Reviewing a minibinder against a Bacillaceae endonuclease

The target is an endonuclease from Bacillaceae, possibly a single domain of it: MEDHKHYLYVLECSDTTFYAGYTTNIERRIKQHNDGKGAKYTRGRTPVNCIFFEEYPTKREAMQAEYAFKQLSRENKERYMRGGTSND

The starting design is a 90-residue minibinder: PSQALILKFIELLDYINDRLNDSPKAEEFADLIARVDKLYDKVEAAYKAGKDITKDELKEVRDIANEYFSHPEFADLVIYYKDVFDYLNQ

Modelled complex:
């Protein structure tokens, strides 16, 4: 298989909290979350919607970004997502 | 362990669960997934109650982490959880 695309993705859960993850296929992963086969965090918080994603050239970079995003406050997560998805 | 450390265990267990379920080999990990599911619920309940986890629960977190990171496809990912992993294996 040629290069996979590597994504940081962010879900808004039914309780309005955010869940960040890594995947190579966003659509498949969102379906897994909503089918109760995603992460423990999201199972009690479905349905989830992907509200942000960012592509990285490598798995390592995407997973590093995922880890860094998880460490942000809610406010800084929102700022990050606003800056990463808008044309400034 | 401190409440902050217990939260890190929850994050690790959720990470492991997420990675195993996203794996194309998820069925081969069914037993490990079930162990992670069960332990996550116990550790999360203790955290929400402001209580410590038991020595048996701590051992299980360690055993799960060691089993997960023993797989070649996951071994390099320990770097992102190295401080927790080293604590568990001290």
């Amino acid at each position: 298989m040629e290069d996979h695309k590597h994504y940081l993705y962010v879900l808004e859960c039914s309780d309005t909290t955010f869940y960040a993850g890594y995947t190579t296929n966003i659509e498949r992963r969102i379906k897994q979350h909503n089918d109760g086969k995603g992460a423990k965090y999201t199972r009690g918080r479905t349905p989830v919607n992907c509200i942000f994603f960012e592509e990285y050239p490598t798995k390592r970079e995407a997973m590093q970004a995922e880890y860094a995003f998880k460490q942000l406050s809610r406010e800084n997560k929102e700022r990050y997502m606003r800056g990463g998805t808008s044309n400034d | 362990p401190s409440q902050a450390l217990i939260l890190k265990f929850i994050e690790l267990l959720d990470y492991i669960n997420d990675r195993l379920n996203d794996s194309p080999k998820a069925e081969e990990f069914a037993d490990l997934i079930a162990r992670v599911d069960k332990l996550y619920d116990k550790v999360e309940a203790a955290y929400k109650a402001g209580k410590d986890i038991t020595k048996d629960e701590l051992k299980e977190v360690r055993d799960i982490a060691n089993e997960y990171f023993s797989h070649p496809e996951f071994a390099d990912l320990v770097i992102y959880y190295k401080d927790v992993f080293d604590y568990l294996n001290q």

All structures and binding effects reported here are computed predictions, not measurements.

Under Y15F, D18K, N21S and Y80F together, predicted binding is far worse than for the starting design, which remains the incumbent. The mutant cannot be placed reliably on the target. Binder D18, on helix 1, originally forms a salt bridge with target R29, so reversing its charge is a plausible cause, though the four effects cannot be separated.

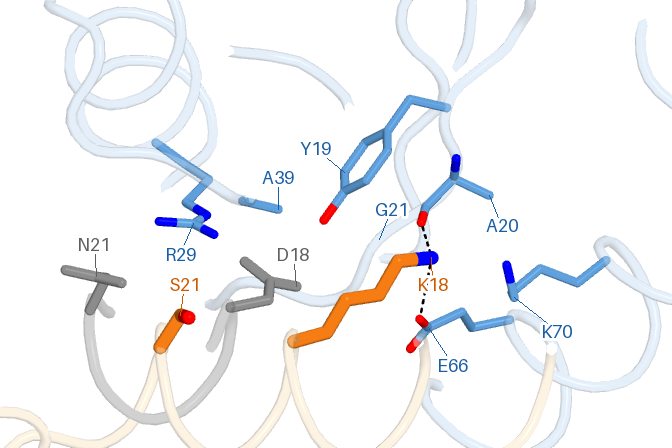
D18K and N21S near target Y19, R29 and E66, with old side chains gray, new ones orange and target residues blue. In every panel, a dashed line is a polar contact in that particular model; the description keeps to bonds found in a majority of the models.

My guess from the modelling is that Y15E, N21G, D41I and Y80R together weaken binding. No dependable complex emerges. The set removes two aromatic rings that rest against target M63 and a salt bridge to target K40, while glycine may loosen helix 1. Any of these could contribute.

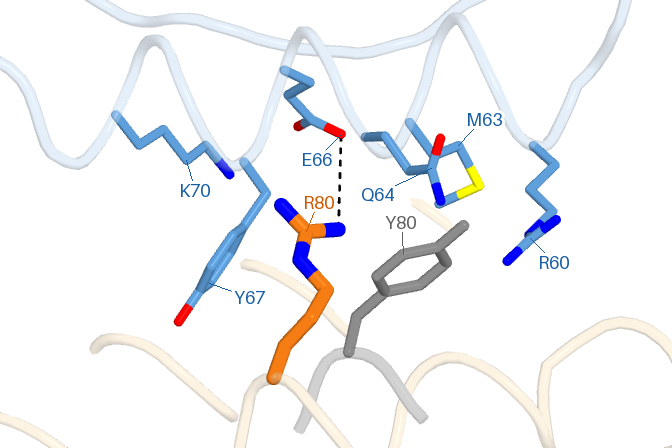
Y80R beside target R60, M63, Q64 and Y67.

Next is the binder carrying L77M, which is predicted to roughly match the incumbent. Leucine and methionine at this helix 4 position both lie against target M63, suggesting that either hydrophobic side chain serves. L77 stays.

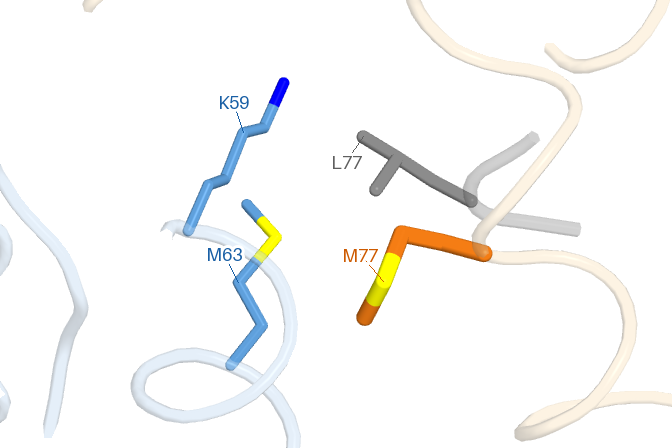
L77M beside target K59 and M63.

The computed outcome of D22E for engagement of the target is essentially no change. The longer acid on helix 1 preserves the salt bridge to target R28 and the packing against target R29. It adds a hydrogen bond to target T23 without evident benefit, and D22 stays.

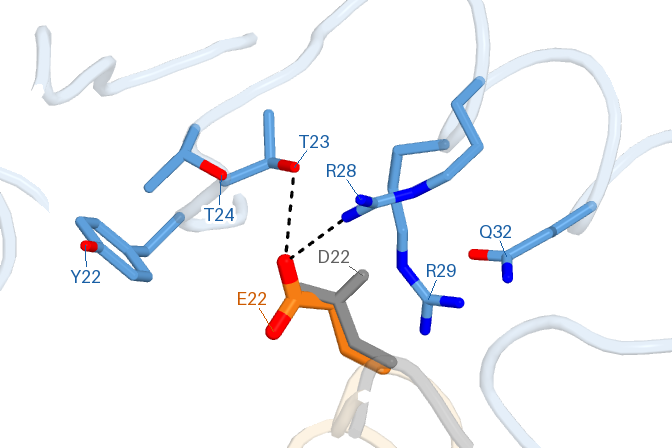
D22E among target T23, R28 and R29.

Per the model, Y80F probably leaves recognition of the target intact. On helix 4, the tyrosine hydrogen-bonds to the backbone of target R60 and touches target M63 and Q64, whereas phenylalanine settles against target Q64 and Y67. The hydroxyl seems dispensable, but the incumbent keeps Y80.

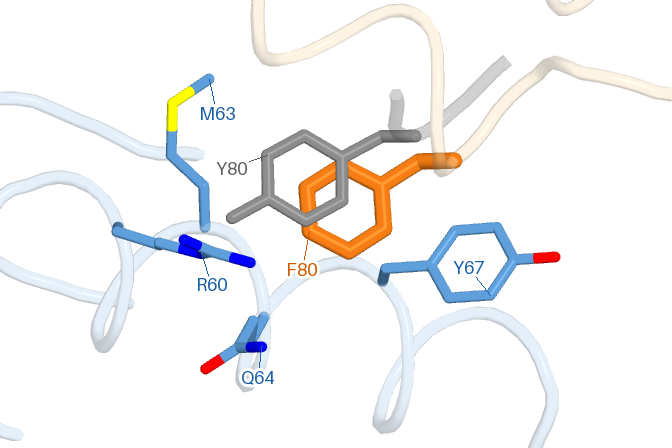
Y80F among target R60, M63, Q64 and Y67.

With D37S, Y40F, E73Q and Y80L in place, predicted binding falls. The mutant's position on the target is uncertain. Serine cannot reproduce the salt bridges from D37, on helix 2, to target K40 and R43, and leucine removes the ring at binder position 80. Both are suspects, but neither is tested alone.

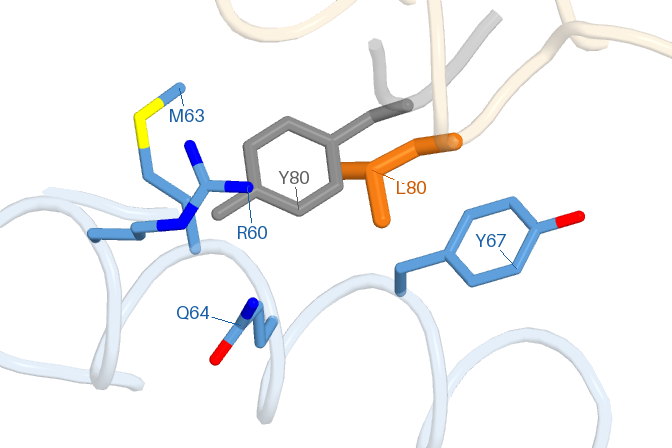
Y80L near target R60, M63, Q64 and Y67.

Under D41W, modelled binding is worse. The aspartate on helix 2 pairs with target K40, while the tryptophan mutant finds no convincing bound arrangement. Lost charge pairing, added bulk or both may be responsible.

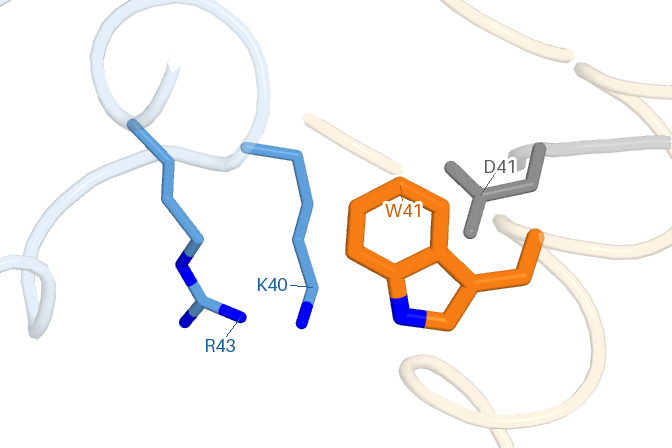
D41W beside target K40 and R43.

My guess, on the prediction, is that D14N greatly strengthens binding, and this mutant becomes the incumbent. The helix 1 asparagine keeps the hydrogen bonds to target Y19 and the backbone of target K40 and Y41, and adds packing against Y41. Elsewhere, binder Y15 leaves target M63, and binder D18 no longer sits close to the like charge of target E66. A neutral amide may suit this site because it sheds water more easily than a carboxylate and can donate hydrogen bonds as well as accept them.

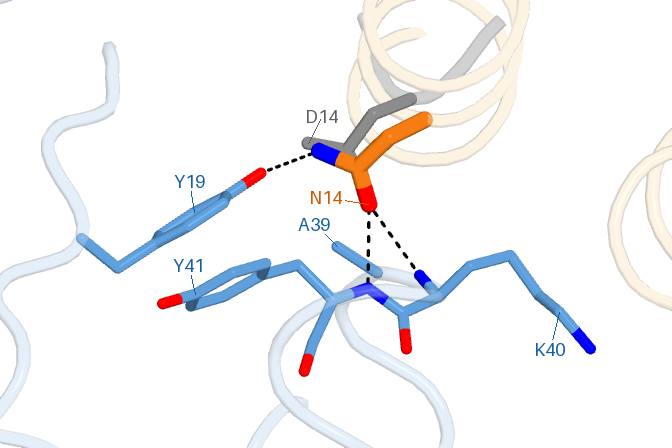
D14N among target Y19, K40 and Y41.

Here the binder carries N17T and is predicted to fall far short of the incumbent. Threonine, on helix 1, retains the hydrogen bond to the backbone of target K40 but loses the packing against that residue. Binder N14 also loses its bond to target Y19, and binder D18 again approaches target E66. The branched side chain may be disturbing how the helix sits.

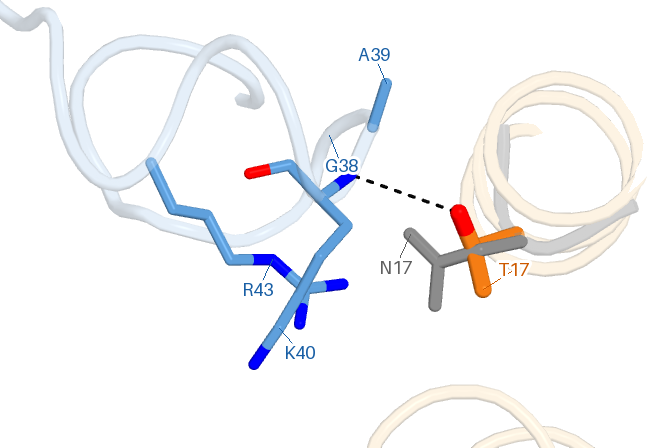
N17T near target G38, A39 and K40.

The predicted outcome of Y15R, K55A, D76E and L77F is an improvement, and all four join N14 in the new incumbent. Where Y15 only grazes the target, R15 on helix 1 forms a salt bridge with target E66 and hydrogen-bonds to target Y19 and the backbone of target A20. F77 extends the leucine's contact with target M63 to target K59 and R60. E76 preserves a salt bridge to target R60, and position 55, on helix 3, has no lasting contact either way. Binder R19 also shifts from target Y22 and R29 to target M63 and E66. Better charge pairing and broader packing could both help, but no single replacement can claim the gain.

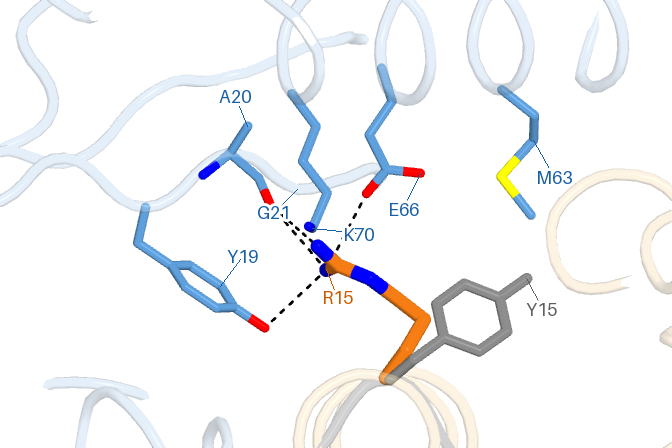
Y15R among target Y19, A20, M63 and E66.

Per the model, R19E probably impairs recognition severely. The helix 1 arginine lies against target M63 and pairs with target E66; glutamate pairs with target K59 instead. Binder R15 also loses its hydrogen bonds to target Y19 and A20, so the new salt bridge apparently cannot offset the wider disruption.

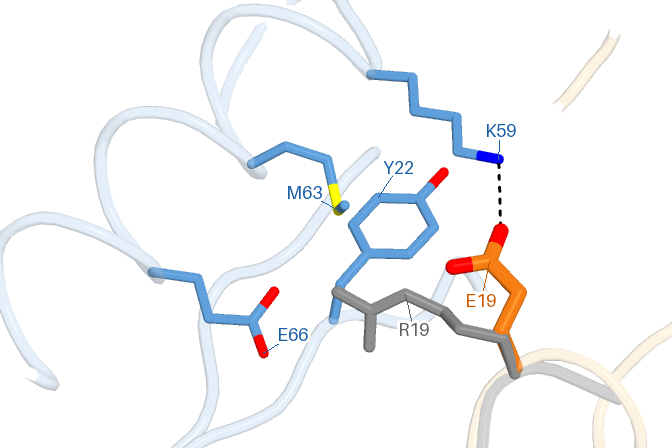
R19E near target K59, M63 and E66.

With N14W in place, expected binding falls sharply, and the model offers no trustworthy complex. Tryptophan is probably too large for the site where asparagine bonds to target Y19, K40 and Y41. Being uncharged is evidently not enough here.

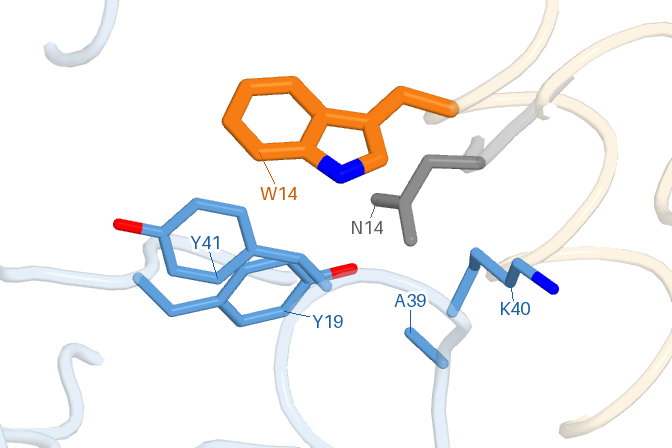
N14W among target Y19, K40 and Y41.

Under R19Q, predicted binding is far worse. Glutamine only brushes target Y22 and M63 and cannot form the salt bridge to target E66. Binder R15 again loses its hydrogen bonds, and binder D22 loses its salt bridge to target R29. Since a neutral residue and an acid both fare badly, arginine's charge or reach seems to support the surrounding contacts.

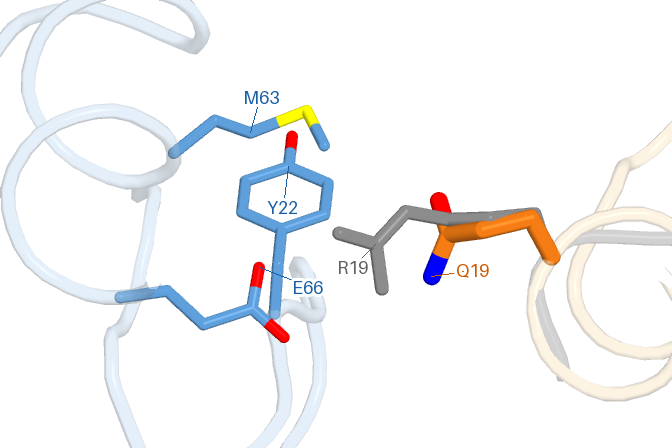
R19Q near target Y22, M63 and E66.

My reading of the prediction is that Y80R alone greatly weakens binding. Tyrosine in the incumbent spans target M63, Q64 and Y67, while arginine touches only Y67, and binder F77 loses contact with target R60. Together with the tolerated Y80F, this suggests that the surface prefers an aromatic ring.

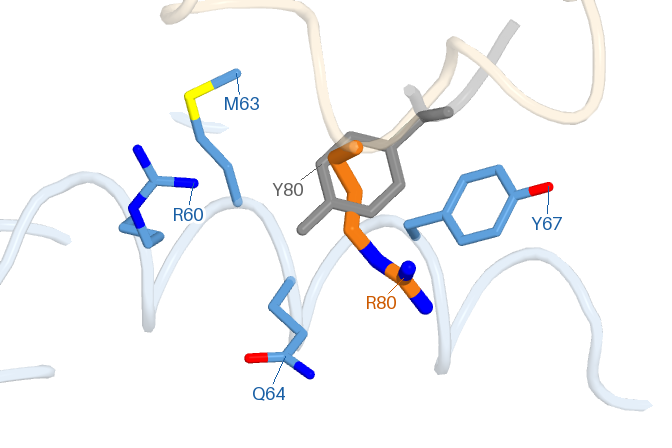
Y80R among target R60, M63, Q64 and Y67.

This time the binder carries N14D, R15Y, F77L and Y80F, and is predicted to underperform the incumbent by a wide margin. D14 keeps its hydrogen bonds but packs against target Y19 instead of Y41. Y15 trades the arginine's polar contacts for target M63, L77 touches only that methionine, and F80 lacks the contact with target Y67. Binder R19 also parts from target E66. Given the earlier effect of D14N, its reversal is the leading suspect, though it is not isolated here.

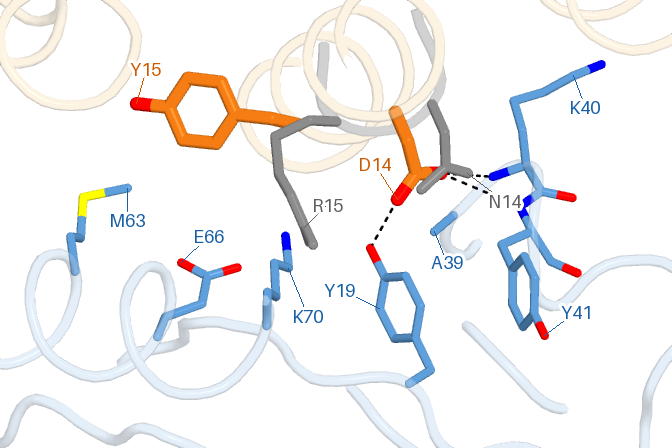
N14D and R15Y near target Y19, Y41, M63 and E66.

The modelled outcome of E11K, R15Y, N17D and F77Q is little or no change, so the incumbent stands. K11, on helix 1, gives up a salt bridge to target K70, Y15 makes only glancing contact, and Q77 touches just target M63. Binder R19 returns from target E66 to target Y22, while D17 keeps both of the asparagine's interactions with target K40. The contacts do not explain why these losses cost so little, which cautions against treating R15 or F77 as essential.

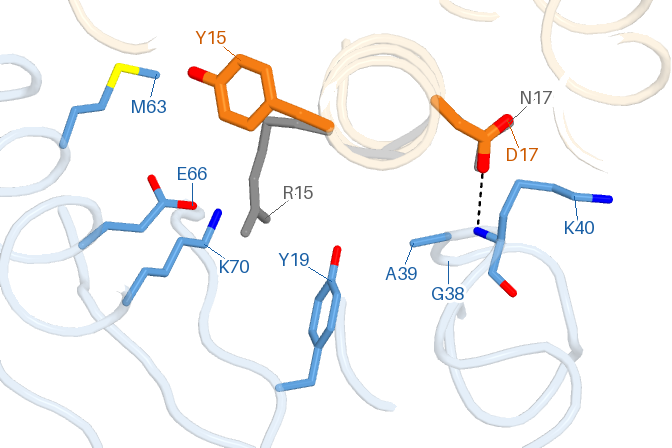
R15Y and N17D near target Y19, K40, M63 and E66.

The best design overall carries D14N, Y15R, K55A, D76E and L77F. Its interface is modelled with confidence, and it is predicted to bind far better than the starting design.

Its sequence is: PSQALILKFIELLNRINDRLNDSPKAEEFADLIARVDKLYDKVEAAYKAGKDITADELKEVRDIANEYFSHPEFAEFVIYYKDVFDYLNQ

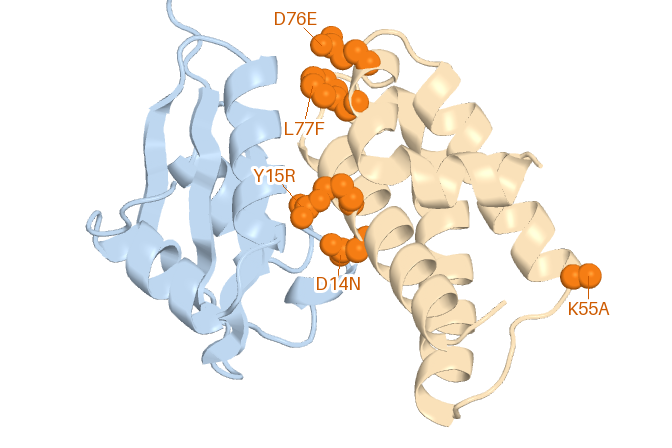
The whole final complex, with the target pale blue, the binder pale orange and side chains that differ from the start as orange spheres.

The predictions favor an interface carried by binder helix 1. The clearest preferences are a small neutral amide at position 14, against target Y19, K40 and Y41, and arginine at 19, near target M63 and E66. Position 17 suits asparagine against target K40, with aspartate tolerated in one combination. Acids at 18 and 22 complement target R29 and R28, and on helix 2, acids at 37 and 41 complement target K40 and R43, although the evidence for 18 and 37 comes only from combined replacements. On helix 4, an aromatic ring at 80 suits the surface around target Q64. Binder R15 and F77 belong to a favorable set but appear replaceable.

The predictions argue against aspartate or tryptophan at binder position 14, threonine at 17, glutamate or glutamine at 19, tryptophan at 41 and arginine at 80.